Student: What surface does this 75-residue minibinder cover on its target, a bacterial dinitrogenase iron-molybdenum cofactor biosynthesis domain-containing protein?

The target sequence is MKILFTTDGDNLESKISKRFGEANYYLIYDTDSRSVDVRENTGHDDDHSSLIELTKEGVTHFVVGNAGPNAFRVLKENGAKLFLARKLTATEAFEKFIKNELEELFEPTLKRPIRKH

The starting binder is NLRRYRAVKMAIREVRALLRQLRYRLRNGGPSPEERREIRQRLRKLYAMLFELMIQAHALERLIAAEASDDDSDQ

Predicted complex (target, then binder):
């Protein structure tokens, strides 16, 4: 199972980003290989193609701070599950995730993407 | 299981201490670009170990809780 955390910093003690689209990094933990992959998000994913590629790579669980309608739709259409982790580090969110203490999202938490026309 | 659980919790504490030391070095030790890459690689491995230990600790907590429930039921 591959679990992705959207974070402000490049390590697992980094805070989960307040908003999915503002995350500087995607941190991916693979429970099978027991490895962490760090990917920088440049913030230019207007067509969400990088999210689709992540699902094709086998990322099935996304742990996020908030999700806008477009990112939510793309991920759900590709079979991913989203989990809400506000005000937590990635490590804190993972601990809650394995205990089933995170809220699973079945709808977006934001009405619009983050600003910038 | 309680003994294993305590050993896993101790290992978590040790891994967290190593993570703090390496993060401090990365921030304050003035490492070269090569040392920086090496420290970051070590950090990734230690975080992976931490996550595995957390999975193990949670699994042991469930086993210990299940054992307590069986004892209470008598049969």
């Amino acid at each position: 199972m591959k679990i992705l955390f959207t974070t402000d910093g490049d390590n697992l003690e980094s805070k989960i980003s307040k908003r999915f689209g503002e995350a500087n990094y995607y941190l991916i933990y693979d429970t099978d290989s027991r490895s962490v992959d760090v990917r920088e998000n440049t913030g230019h994913d207007d067509d969400h193609s990088s999210l689709i590629e992540l699902t094709k790579e086998g990322v099935t669980h996304f742990v996020v701070g908030n999700a806008g309608p477009n990112a939510f739709r793309v991920l759900k259409e590709n079979g991913a599950k989203l989990f809400l982790a506000r005000k937590l580090t990635a490590t804190e969110a993972f601990e809650k995730f394995i205990k089933n203490e995170l809220e699973e999202l079945f709808e977006p938490t934001l009405k619009r993407p983050i600003r910038k026309h | 299981n309680l003994r294993r659980y305590r050993a896993v919790k101790m290992a978590i504490r040790e891994v967290r201490a190593l993570l703090r030391q390496l993060r401090y070095r990365l921030r304050n030790g003035g490492p070269s670009p090569e040392e920086r890459r090496e420290i970051r690689q070590r950090l990734r491995k230690l975080y992976a170990m931490l996550f595995e230990l957390m999975i193990q600790a949670h699994a042991l907590e469930r086993l210990i809780a299940a054992e307590a429930s069986d004892d209470d039921s008598d049969q």

Tutor: It covers a patch formed by the target's loop from Asp10 to Glu13, strand residues including Tyr29, Arg34, Ser35 and Val38, and a helical stretch from Thr91 to Lys99. The binder's second helix makes most of the contacts. All structures and binding changes here are computed, not measured.

Student: In that second helix, Ala48 rests against the target's Ser35. What happens to binding with Ala48Trp?

Tutor: Predicted binding gets much weaker, and no reliable placement of the binder emerges. Alanine sits close to the target's strand, probably leaving no room for an indole ring.

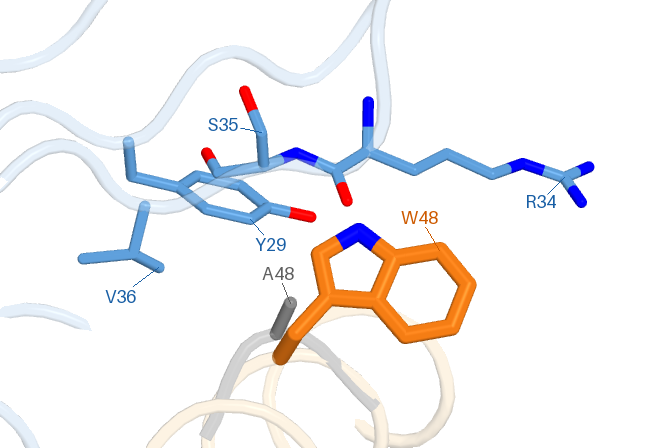
Ala48Trp near the target's Tyr29, Arg34, Ser35 and Val36, with the old side chain gray, the new one orange and target residues blue. Dashes in these pictures mark polar contacts in a single prediction; the text follows the consensus of the predictions, so the two can differ.

Student: Tyr47, also in the second helix, lies against the target's Leu12 and Glu13. Is Tyr47Ile affinity-enhancing, affinity-reducing or neutral?

Tutor: Affinity-reducing, by prediction. Isoleucine keeps Leu12 and reaches the target's Val36 but loses Glu13. Binder Arg23 picks up the target's Asn11, while binder Phe51 lets go of its Thr91. A shorter, branched side chain may cover this loop less well than a ring.

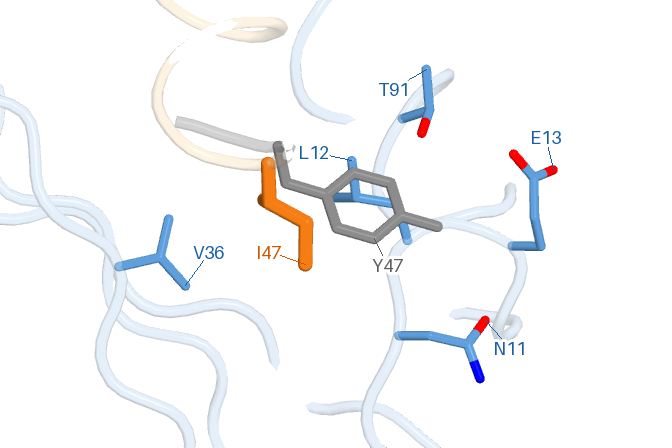
Tyr47Ile with the target's Asn11, Leu12, Glu13, Val36 and Thr91.

Student: Ser73, at the end of the second helix, has no lasting contact with the target. Does Ser73Pro make a better or a worse binder?

Tutor: Neither; predicted binding stays comparable. Proline makes no steady contact either, and any helix disruption is probably too distant to matter.

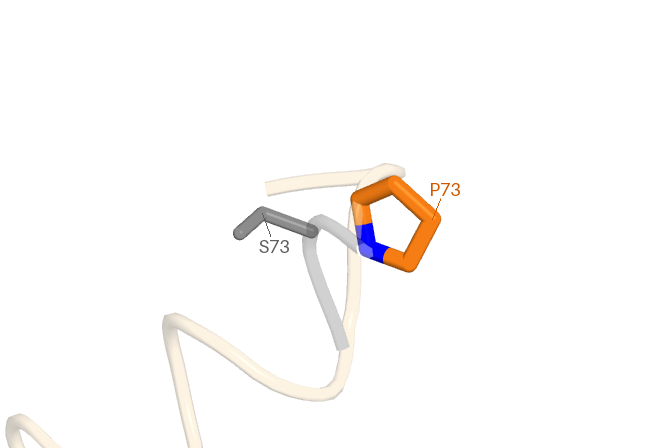
Ser73Pro, with no target residue near enough to draw.

Student: The binder's Phe51 nestles among the target's Phe5, Leu12, Tyr29, Thr91 and Phe94. Hypothetically, would Phe51Asn make binding worse or better?

Tutor: Far worse in the prediction, with no dependable bound arrangement. This pocket is largely hydrophobic, so a small amide likely leaves it underfilled and gives up water without finding good partners.

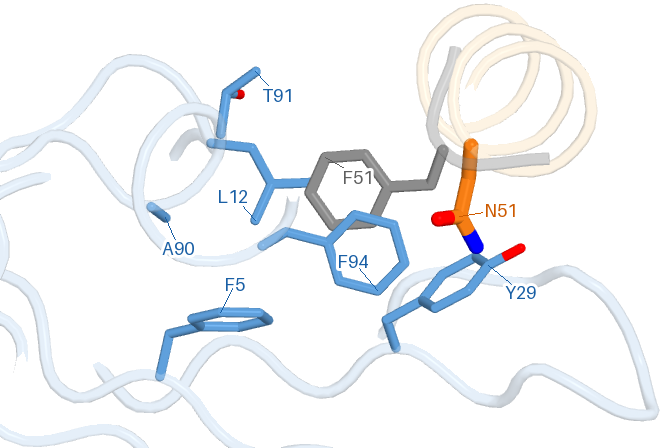
Phe51Asn laid onto the parent's pose, amid the target's Phe5, Leu12, Tyr29, Ala90, Thr91 and Phe94.

Student: Next door, the binder's Glu52 touches the target's Arg34 and forms a salt bridge with it. Would Glu52Tyr be a gain or a loss?

Tutor: A predicted gain, and this candidate becomes the parent. The salt bridge goes, but tyrosine still lies against Arg34. An aromatic face can pair well with arginine's flat, charged end, which may be worth more than an ion pair exposed to water.

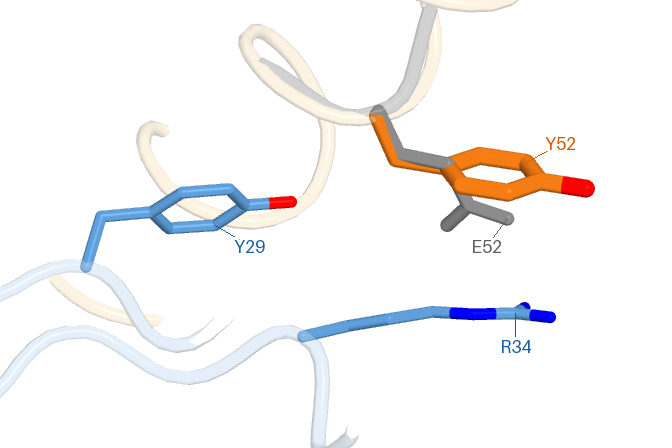
Glu52Tyr beside the target's Tyr29 and Arg34.

Student: Back in the pocket by the target's Leu12, Tyr29 and Phe94, what happens if we replace the binder's phenylalanine through Phe51Trp?

Tutor: Binding is predicted to weaken. Tryptophan keeps the old contacts, adds the target's Ala90 and hydrogen-bonds to its Thr91, so the contacts alone don't explain the decline. The larger ring may fit only with strain.

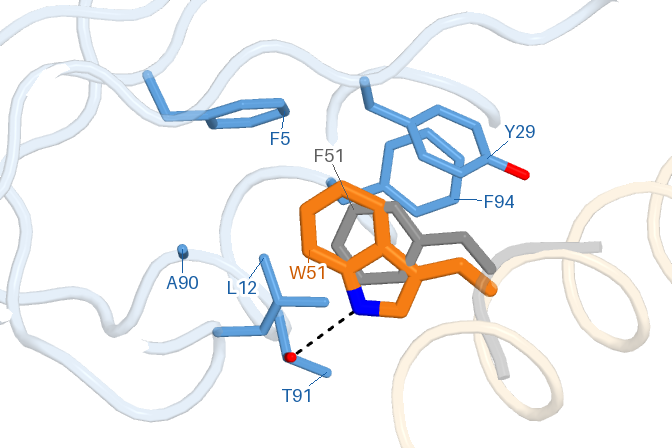
Phe51Trp among the target's Phe5, Leu12, Tyr29, Ala90, Thr91 and Phe94.

Student: The parent's Tyr52 leans on the target's Arg34, and Glu61, farther along the helix, just grazes its Lys99. How would you classify Tyr52Ile + Glu61Asn?

Tutor: As strongly affinity-reducing in the prediction, which yields no convincing complex. Losing the ring beside Arg34 could hurt, as could losing the negative charge near Lys99, but the two effects can't be separated.

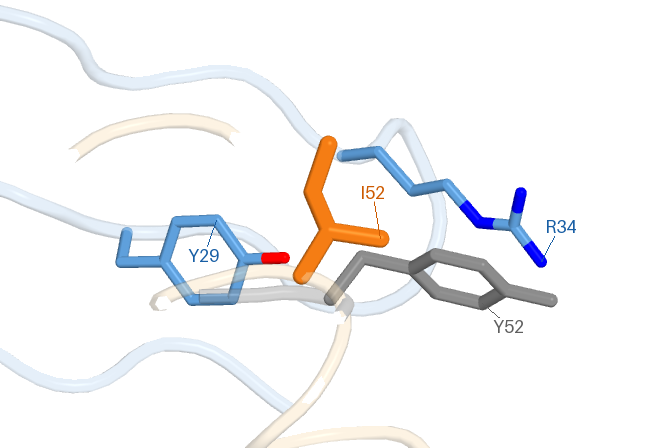
The Tyr52Ile mutation with the target's Tyr29 and Arg34.

Student: The binder's Phe51 still touches the target's Phe5, Leu12, Tyr29, Thr91 and Phe94. Does Phe51Leu give a better or a worse binder?

Tutor: A comparable one, as modelled, so the parent keeps phenylalanine. Leucine holds Leu12, Tyr29 and Phe94 but loses Phe5 and Thr91. Binder Tyr52 gains a hydrogen bond to the target's Arg34, and binder Met54 slips off its Glu95. The pocket seems to need a hydrophobic side chain of suitable size, aromatic or not.

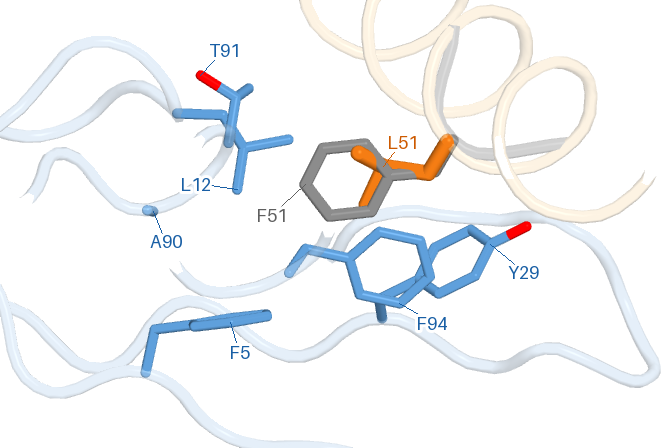
Phe51Leu surrounded by the target's Phe5, Leu12, Tyr29, Ala90, Thr91 and Phe94.

Student: Arg16, in the binder's first helix, brushes the target's Thr91. The parent's Tyr47 covers the target's Asn11, Leu12 and Glu13, hydrogen-bonding to Asn11. Would Arg16Gln + Tyr47Lys leave binding worse or better?

Tutor: Much worse, computationally, and the binder has no trustworthy docked position. Lysine may be a poor substitute for a ring against Leu12, consistent with the isoleucine result, but the loss of Arg16 could also contribute.

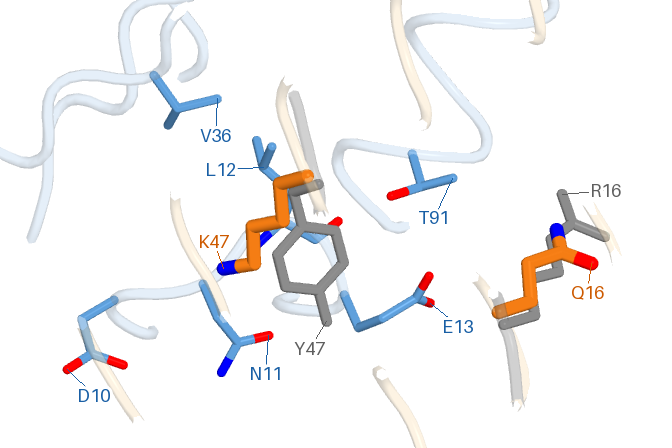
Arg16Gln + Tyr47Lys laid onto the parent's pose, near the target's Asp10, Asn11, Leu12, Glu13, Val36 and Thr91.

Student: Met54, in the binder's second helix, spans the target's Thr91, Phe94 and Glu95. Is Met54Ile a gain or a loss?

Tutor: A predicted loss. Isoleucine retains Phe94 and Glu95 but misses Thr91. Binder Arg16 gains a salt bridge to Glu95 and binder Ile55 meets the target's Ile98, without making up the difference. Methionine's long, flexible chain probably follows this helical surface better.

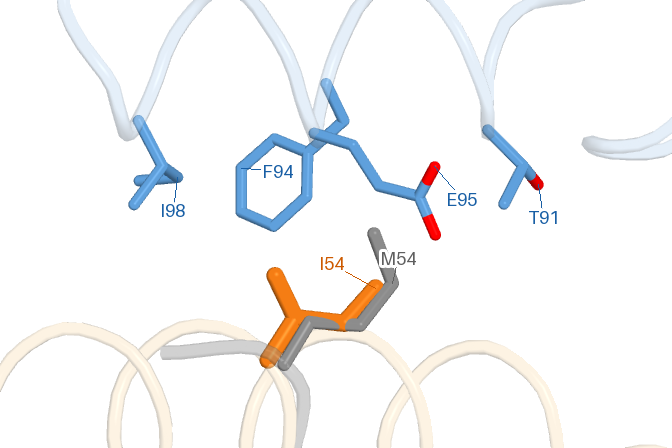
Met54Ile against the target's Thr91, Phe94, Glu95 and Ile98.

Student: Arg23, in the first helix, contacts the target's Glu13. What does Arg23Gln do to binding?

Tutor: Very little; predicted binding is roughly unchanged. Glutamine touches Glu13 too, which suggests that a positive charge isn't essential here. The parent keeps arginine.

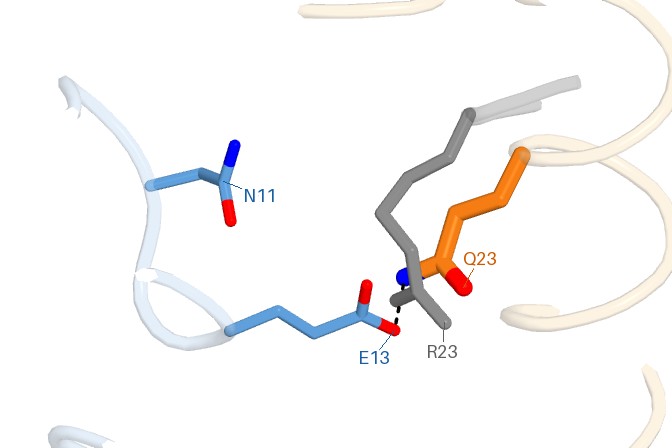
Arg23Gln next to the target's Asn11 and Glu13.

Student: Leu19, in the same helix, has no consistent target contact. Would you class Leu19Ser as enhancing, reducing or neutral for affinity?

Tutor: Enhancing, by prediction, and it becomes the parent. Serine makes no steady target contact either, but other binder residues shift. Arg23 moves from the target's Glu13 to Asn11, Tyr47 leaves Glu13 and gains the target's Val36 and Val38, and Arg44 loses Val36. The benefit looks indirect, perhaps because a smaller residue lets Tyr47 settle against the valines.

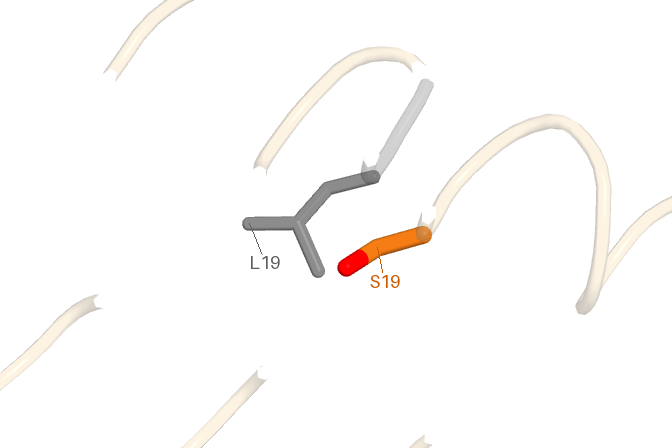
Leu19Ser, with no target residue close enough to show.

Student: The binder's Phe51 now touches the target's Phe5, Leu12, Tyr29, Val36 and Phe94, while Met54 meets its Thr91, Phe94 and Glu95. Does Phe51Tyr + Met54His make a better or a worse binder?

Tutor: A far worse one by prediction, with no well-defined binding position. Both mutations put polar groups against largely nonpolar surface, a plausible cost, though neither can be blamed individually.

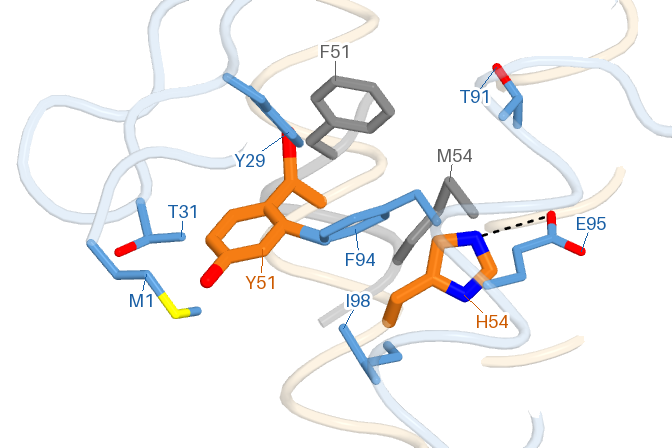
Phe51Tyr + Met54His with target residues including Tyr29, Thr91, Phe94, Glu95 and Ile98.

Student: Asp74, in the binder's tail, makes no persistent contact with the target. Suppose we take Asp74Asn: worse or better?

Tutor: Neither, as computed, so the parent stands. Asparagine also stays clear of the target, and this charge apparently matters little.

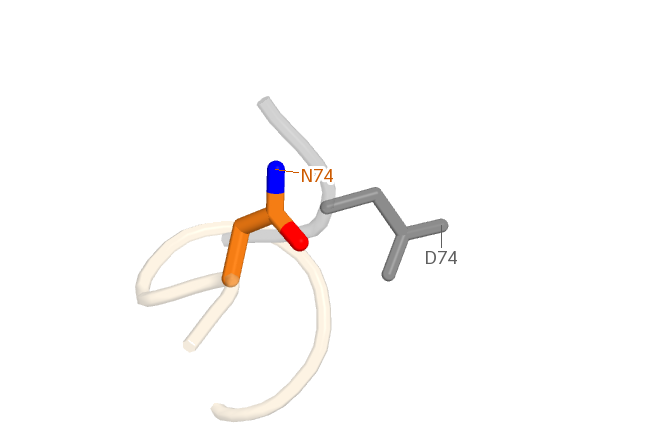
Asp74Asn, with no target residue within drawing range.

Student: The parent's Arg23 rests on the target's Asn11. Would Arg23Trp be a gain or a loss?

Tutor: A large predicted loss. Tryptophan touches the target's Asp10 as well as Asn11, but a distant salt bridge between binder Glu61 and the target's Lys99 disappears. Since glutamine was tolerated earlier, a bulky ring may suit this polar loop poorly and nudge the whole binder.

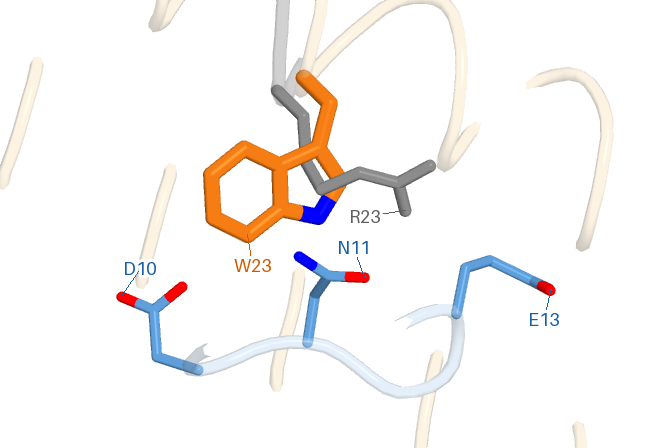
Arg23Trp by the target's Asp10, Asn11 and Glu13.

Student: Arg44, in the second helix, lies against the target's Val38. What happens with Arg44Asn?

Tutor: Predicted binding drops sharply. Asparagine only skims Val38 and nearby target residues. Binder Tyr47 returns to the target's Glu13 and loses both valines, while binder Arg23 loses Asn11. Binder Phe51 regains the target's Thr91 and Tyr52 gains a backbone hydrogen bond with its Tyr29, but these don't compensate. Arginine's long chain probably braces this end of the interface.

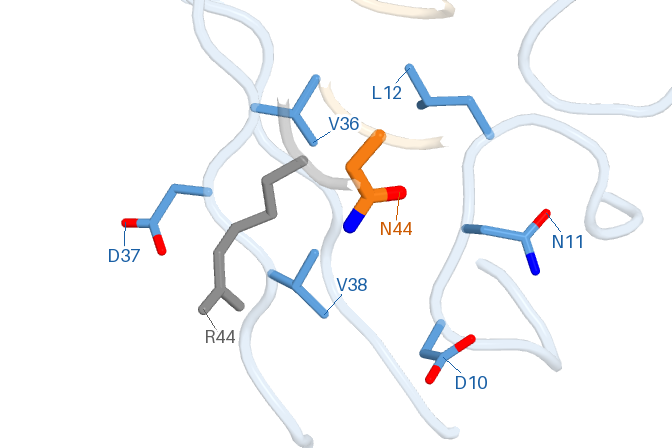
Arg44Asn near the target's Asp10, Asn11, Leu12, Val36, Asp37 and Val38.

Student: The binder's Leu50 touches the target's Leu12, and Phe51 sits among its Phe5, Leu12, Tyr29, Val36 and Phe94. How would you classify Leu50Gln + Phe51Leu?

Tutor: As affinity-enhancing in the prediction, so both mutations carry forward. Gln50 keeps Leu12 and adds a hydrogen bond to the target's Thr91, while Leu51 retains Leu12, Tyr29 and Phe94. Leucine alone was neutral in an earlier parent, hinting that the new bond helps. Glutamine isn't tested alone, though, so the credit belongs to the pair.

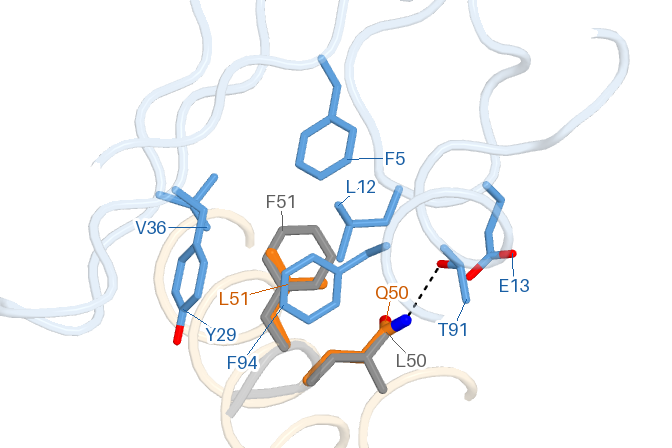
Leu50Gln + Phe51Leu with the target's Phe5, Leu12, Glu13, Tyr29, Val36, Thr91 and Phe94.

Student: Which design comes out best overall?

Tutor: The one carrying Leu19Ser + Leu50Gln + Phe51Leu + Glu52Tyr. It is predicted to bind far better than the starting design, with a confidently modelled interface.

Its sequence is NLRRYRAVKMAIREVRALSRQLRYRLRNGGPSPEERREIRQRLRKLYAMQLYLMIQAHALERLIAAEASDDDSDQ

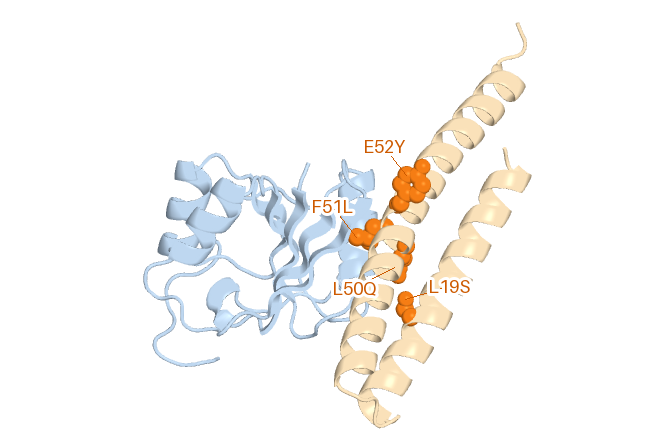
The final complex, with the target pale blue, the binder pale orange and side chains that differ from the start as orange spheres.

Student: So what does this target want from a binder?

Tutor: The predictions favor a second helix with a moderately sized hydrophobic residue, leucine or phenylalanine, at binder position 51, against the target's Leu12, Tyr29 and Phe94. Around it, they favor tyrosine at 47 over the target's loop and valines, a small residue at 48, tyrosine at 52 beside the target's Arg34, and flexible methionine at 54. Long arginine suits 44, and glutamine at 50, paired with Leu51, offers a hydrogen bond to the target's Thr91.

Binder Ile55 and His58 extend the interface to the target's Phe94, Ile98 and Lys99, and Glu61 pairs with Lys99, though none is varied alone. In the first helix, serine at 19 appears to help indirectly, and 23 tolerates arginine or glutamine. The mutations at 73 and 74 make little predicted difference.

The predictions argue against tryptophan at 23, 48 or 51, asparagine at 44 or 51, and isoleucine at 47 or 54. Extra contacts alone don't guarantee better predicted binding; each side chain has to suit the space and chemistry it meets.